Side chains at the interface of a minibinder and a ParE-like toxin

The target is a bacterial ParE-like toxin domain-containing protein, or possibly one domain of it: MKSHATGRFWSRYRALPPPVQAQALKQYRLWLRDPTHPSLHFKPVGCLWSVRVTRSVRALGVRDGETMVWFWIGSHDEYERIIKE

The starting design is a minibinder of 63 residues: SLRDDLDELAALRRRIMKQYRDFVRKNASTAKNKREAIRVAALLAGVFEDLYEDILEYHRRLQ

The predicted pose of the binder on its target:
Amino acid sequence: MKSHATGRFWSRYRALPPPVQAQALKQYRLWLRDPTHPSLHFKPVGCLWSVRVTRSVRALGVRDGETMVWFWIGSHDEYERIIKE
Amino acid sequence: SLRDDLDELAALRRRIMKQYRDFVRKNASTAKNKREAIRVAALLAGVFEDLYEDILEYHRRLQ
């Protein structure tokens, strides 16, 4: 799969605590190798795609065939307000 | 080239907006689903704006 992250994604990423940043890179490398790995929880949510970074942090993207564009990363609470509210 | 990158963005936007319209069509009938649709539309507008700015910045740096 081809992958890109927007400038706004990177701004949000850089605002996360360093341990969370490291975990996001680990999850990204895992996603590149095996996007079906259970720890990723990579799944559609409406017309968006969601991945688990930590218990409390999620990332969102849009998918076009073999291309992912990651546009958001943030807390699980904020994620639920986007997805469920 | 800049032209090629902007053409690719336009094509991506068309395909993503088709997915969005399909999502709205399948889910349109409740107040909760309408609020979600509005929220997703705003997120998508932001995605395309960000990608456009990323393309412009990349080409600015090549100059």

The site on the target includes strand residues Val45, Leu48, Val62, Arg63, Asp64, Val69 and Phe71, loop residues Thr6, Gly46, Cys47 and Glu85, and helical residues Gly7, Arg8, Ile82 and Ile83. The binder meets it with two helices. Every structure and every effect on binding described here is computed by a predictive model, not measured.

Is this binder improved by Asp54→Ala? Asp54, on its second helix, hydrogen bonds to the backbone of the target's Gly7. It appears not; predicted binding worsens sharply, and the model cannot place the variant reliably. Alanine has no side-chain oxygen to accept a hydrogen bond, so an anchor is probably lost.

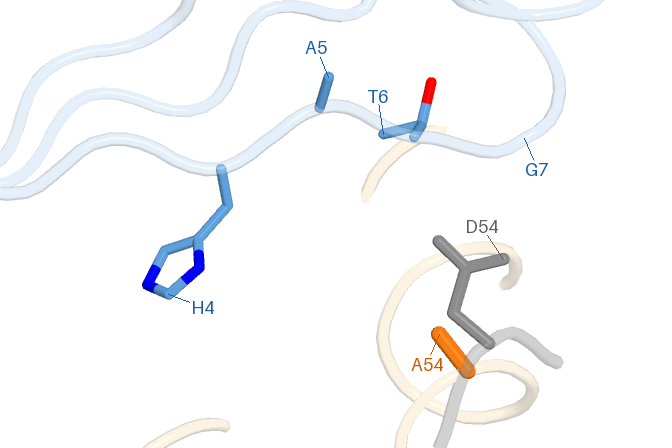
Asp54→Ala beside the target's Thr6 and Gly7, with the old side chain in gray, the new one in orange and target residues in blue. These views use one predicted model apiece and draw its polar contacts as dashes; some don't hold up in repeat predictions, and the text doesn't count them.

Can you tell me whether Asp54→Thr, which offers Gly7 a hydroxyl instead, improves the predicted affinity? No, it drops steeply, again without a dependable pose. Since both alanine and threonine fare badly, polarity alone seems insufficient, and the position may need the reach and charge of aspartate.

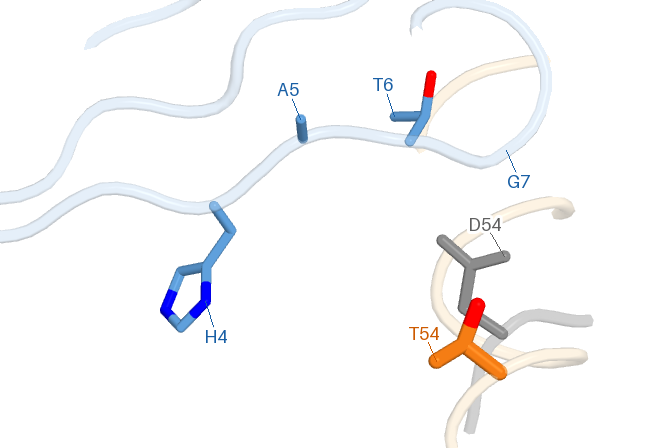
Asp54→Thr, shown with target residues His4 through Gly7.

Is the Asp50→Glu variant an improvement over the best design so far, which is still the starting one? Asp50, on the binder's second helix, rests against the target's Thr6 and Arg8 and forms a salt bridge with that arginine. No, it is a predicted step backward, and its placement is uncertain. The charge is unchanged, so the extra length may be hard to accommodate.

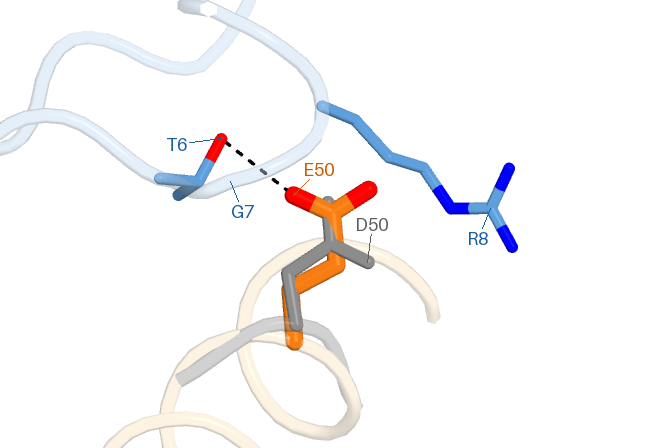
Asp50→Glu next to the target's Thr6, Gly7 and Arg8.

Imagine a binder that differs only by Gln19→Met, replacing a first-helix glutamine that hydrogen bonds to the backbone of the target's Arg63. How would its affinity compare? It is predicted to be much lower, and no convincing complex emerges. Methionine is similar in size but lacks the amide, which suggests that the hydrogen bond is what matters.

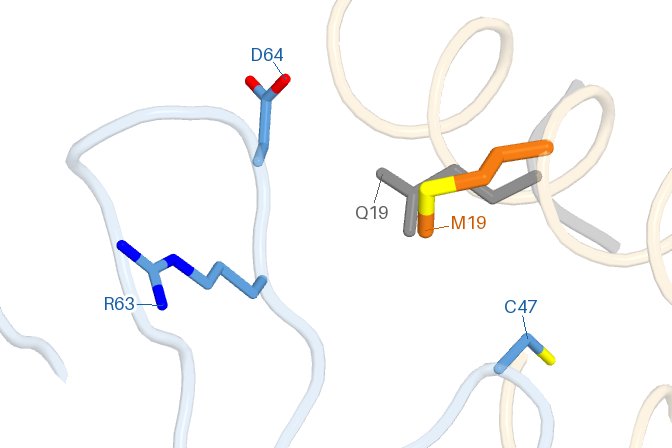
Gln19→Met, with the variant laid onto the earlier design's pose, near the target's Cys47, Arg63 and Asp64.

What is your verdict on Asp50→Thr, back at the aspartate that touches the target's Thr6 and Arg8: a help, a hindrance or neither? A hindrance, by the prediction. Threonine stays against Thr6 but loses Arg8, and no other binder residue gains a contact with that arginine. This uncompensated loss may be the cost, or the branched side chain may sit poorly in the helix.

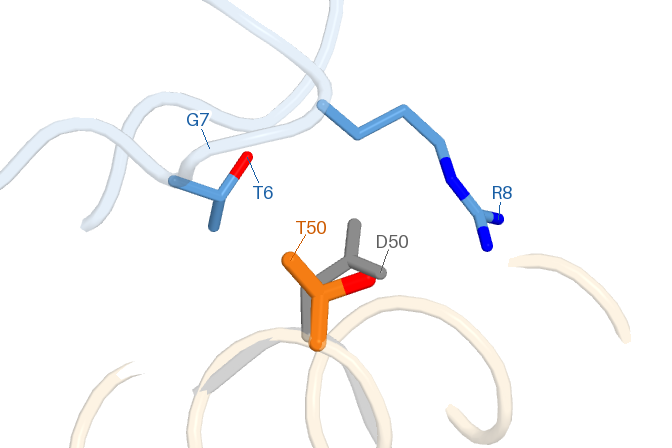
Asp50→Thr alongside target residues Thr6, Gly7 and Arg8.

Which better describes a variant with both Glu36→Asp and Leu44→Val, a stronger binder or a weaker one? Both positions lie on the second helix, where Glu36 grazes the target's Ile83 and Glu85, and Leu44 brushes its Leu48 and Val62. A far weaker one is predicted, with no trustworthy pose. Such faint contacts hardly explain so large a fall. Both replacements are shorter and less favorable in a helix, but this trial cannot tell us which is responsible.

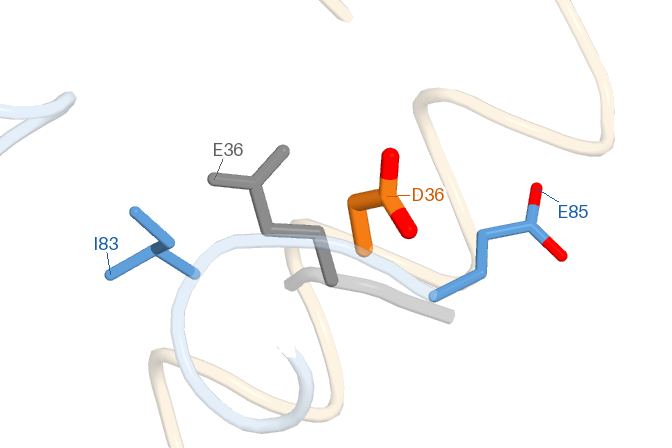
Glu36→Asp with the target's Ile83 and Glu85.

Is the binder improved by Leu43→Gly, at a second-helix leucine that lies against the target's Phe71? It appears not; computed binding is much worse, and the model settles on no clear arrangement. Glycine takes away the hydrophobic cover for the aromatic ring and tends to loosen a helix, and either effect could matter.

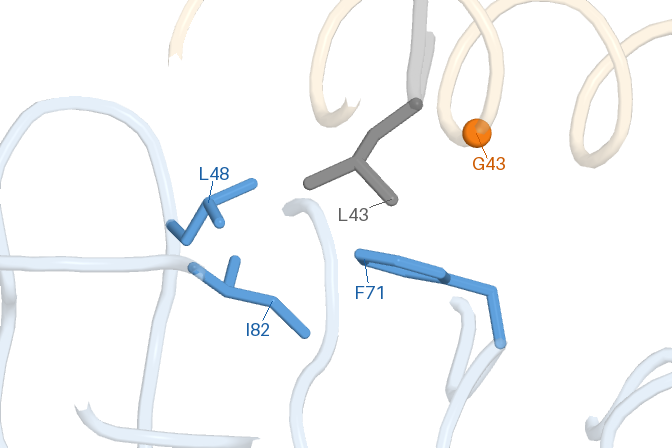
Leu43→Gly among the target's Leu48, Phe71 and Ile82.

Would you say that Phe23→Trp together with Asp50→Ala improves affinity? Phe23, on the first helix, lies over the target's Gly46 and Cys47, while Asp50 has its contact with Thr6 and its salt bridge with Arg8. Yes, predicted affinity improves, and both mutations are carried forward in the best design so far.

Trp23 covers the same loop residues, and Ala50 still touches Thr6 and Arg8. The binder's Glu49 and Glu53 now form salt bridges with Arg8, while its Arg39 no longer rests on the target's Ile82. Perhaps the small alanine lets the neighboring glutamates take over the arginine, which threonine does not, or perhaps the broader ring covers the loop better. Neither mutation can be credited alone.

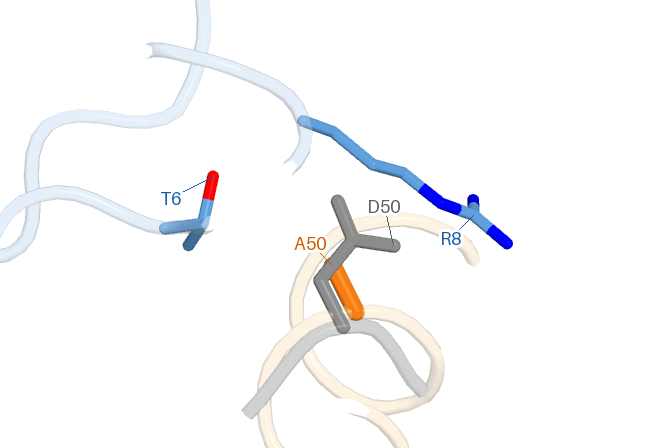
Asp50→Ala facing the target's Thr6 and Arg8.

Is a variant with Ile16→Met and Glu53→Asp an improvement over this new design? Ile16, on the first helix, sits against the target's Val62 and Asp64, and Glu53, on the second, pairs with Arg8. No, it is computed to be a step backward. Met16 keeps those neighbors and adds the target's Arg63, Asp53 keeps the salt bridge, and the binder's Leu43 reaches the target's Ile82. The contacts do not explain the decline, and we cannot assign it to either mutation.

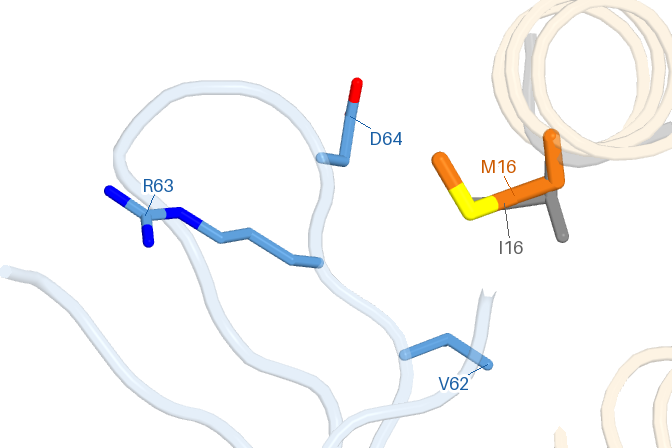
Ile16→Met beside target residues Val62, Arg63 and Asp64.

Picture the best design so far with only Trp23→Lys, exchanging the ring that covers the target's Gly46 and Cys47 for a charged chain. How would affinity compare? It is expected to be far lower. Lysine touches Gly46 alone, and the binder's Glu49 loses its close packing against Arg8, although Leu43 picks up the target's Ile82. A glycine leaves its backbone exposed, and a flat aromatic face probably covers that surface better than a flexible lysine does.

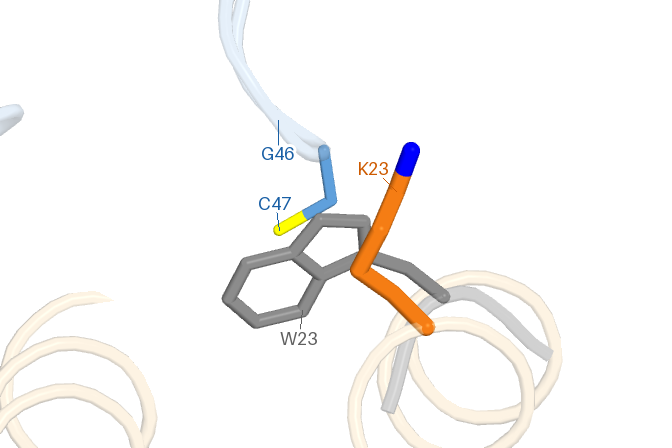
Trp23→Lys at the target's Gly46 and Cys47.

How do you judge Arg15→Ala: a help, a hindrance or neither? This first-helix arginine leans on the target's Asp64 and forms a salt bridge with it. The prediction says a hindrance. Alanine makes no lasting contact with the target, and the binder adopts a different pose, so the charge pair plausibly helps to orient the helix.

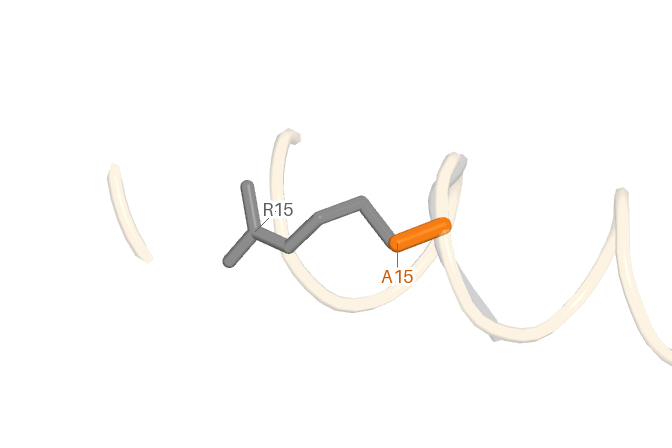
Arg15→Ala, with the old binder laid onto the new pose and no target residue close enough to be drawn.

Does Val40→Ile give a stronger binder or a weaker one? Val40, on the second helix, only just reaches the target's Cys47 and Leu48. A stronger one is predicted, and the mutation joins the best design so far. Ile40 settles against Leu48, and the binder's Leu43 gains the target's Ile82, while Trp23 gives up Cys47. The added carbon probably fills a small hydrophobic gap.

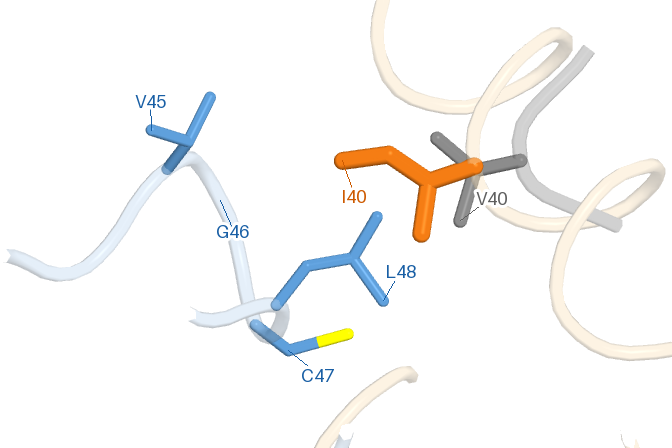
Val40→Ile, shown with target residues Val45 through Leu48.

Is this design improved by Leu51→Trp, where the second helix touches the target's Thr6 and Val69? It appears not; modelled binding falls a long way, and the variant has no reliable placement. Leucine already reaches the target here, so there may be no room for a bulky indole ring.

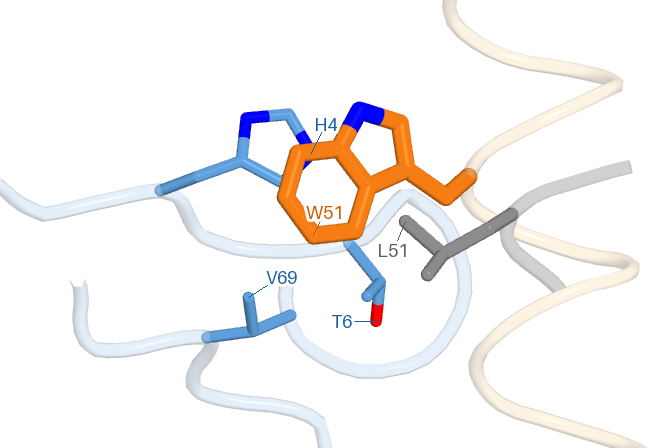
Leu51→Trp near the target's His4, Thr6 and Val69.

Can anyone tell me whether Arg15→Tyr with Glu49→Gln improves affinity? Arg15 forms a salt bridge with the target's Asp64, and Glu49, on the second helix, lies against Arg8 and pairs with its charge. No, predicted affinity drops heavily.

Tyr15 touches Asp64 and hydrogen bonds to it, but Gln49 has no persistent partner, and the pose shifts. On the binder's first helix, Glu8 now pairs with the target's Arg8, and Leu12 moves from Asp64 to Arg8 and Phe71. Ile16 also leaves Asp64, and Gln19 loses its hydrogen bond to Arg63. Removing the charges may let the binder slip out of register, though their separate effects are unknown. Notice that a variant can gain contacts and still fare worse.

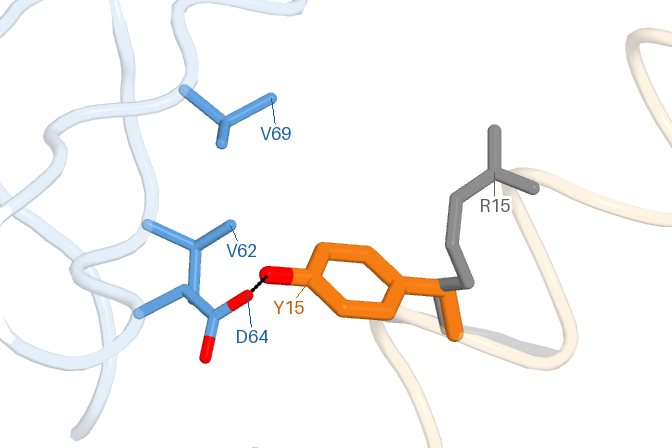
Arg15→Tyr, with the old binder laid onto the new pose, near the target's Val62, Asp64 and Val69.

Is the Glu36→Leu variant an improvement over the best design so far? In that design, Glu36 on the second helix skims the target's Val45, Gly46 and Ile83. Yes, it is a predicted improvement, and it is carried forward. Leu36 nestles against Val45 and Ile83, although the binder's Leu51 loses the target's Val69. Leucine probably suits these nonpolar neighbors better than an acid does. The earlier aspartate variant fits that reading, though it also carries another mutation.

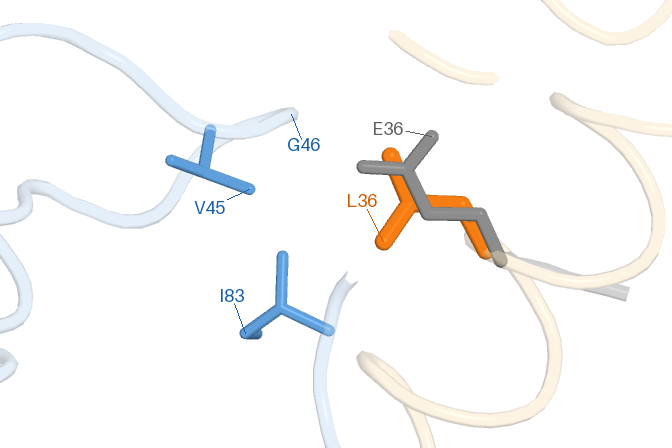
Glu36→Leu among the target's Val45, Gly46 and Ile83.

Suppose this design now takes on Ile16→Lys and Arg39→Phe. Ile16 contacts the target's Val62 and Asp64, while Arg39, on the second helix, lies along Glu85 and hydrogen bonds to its backbone. How would affinity compare? It is computed to be far lower, with no pose we can trust. Lysine might pair with Asp64, but it would also put a charge against nonpolar Val62, and phenylalanine cannot make the arginine's hydrogen bond. Either or both could account for the loss.

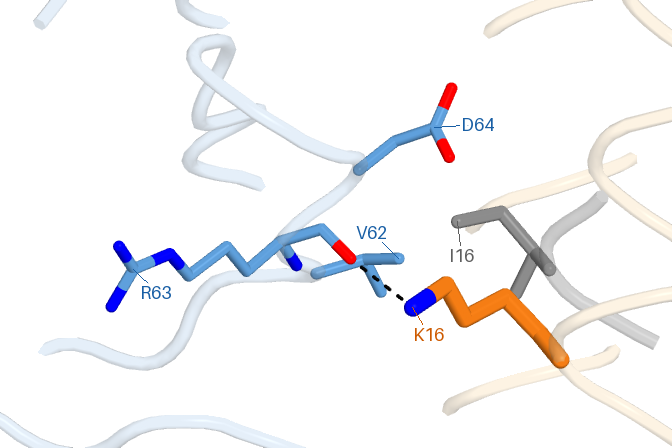
Ile16→Lys next to the target's Val62, Arg63 and Asp64.

The best design overall carries Phe23→Trp, Glu36→Leu, Val40→Ile and Asp50→Ala. It is predicted to bind far better than the starting design, and its interface is modelled with confidence. Its sequence is: SLRDDLDELAALRRRIMKQYRDWVRKNASTAKNKRLAIRIAALLAGVFEALYEDILEYHRRLQ

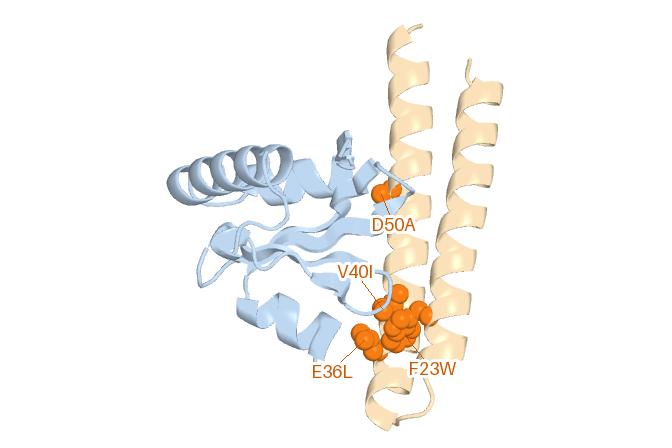
The whole final complex, with the target in pale blue, the binder in pale orange and the side chains that differ from the start as orange spheres.

What, then, does this target want from a binder? The predictions favor polar anchors of a particular shape: Asp54 for the backbone of the target's Gly7, Gln19 for the backbone of Arg63, and Arg15 for the charge of Asp64. The best design also has Arg39 bonded to the backbone of the target's Glu85, and Glu49 and Glu53 paired with Arg8 beside a small Ala50, although the evidence for these comes from combined mutations.

Elsewhere the predictions favor well-fitted nonpolar side chains. These are an aromatic ring at binder position 23 over the target's Gly46, leucine at 36 against Val45 and Ile83, isoleucine at 40 against Leu48, and leucine at 43 against Phe71 and Ile82. The binder's Ile16, Leu44, Val47 and Leu51 extend that surface across the target's Val62, Leu48, Phe71 and Thr6, respectively. Better hydrophobic contact is favored where a side chain only grazes a nonpolar patch, as at 36 and 40. What the predictions disfavor is removing the polar anchors, or placing lysine at 23, glycine at 43, glutamate or threonine at 50, or tryptophan at 51.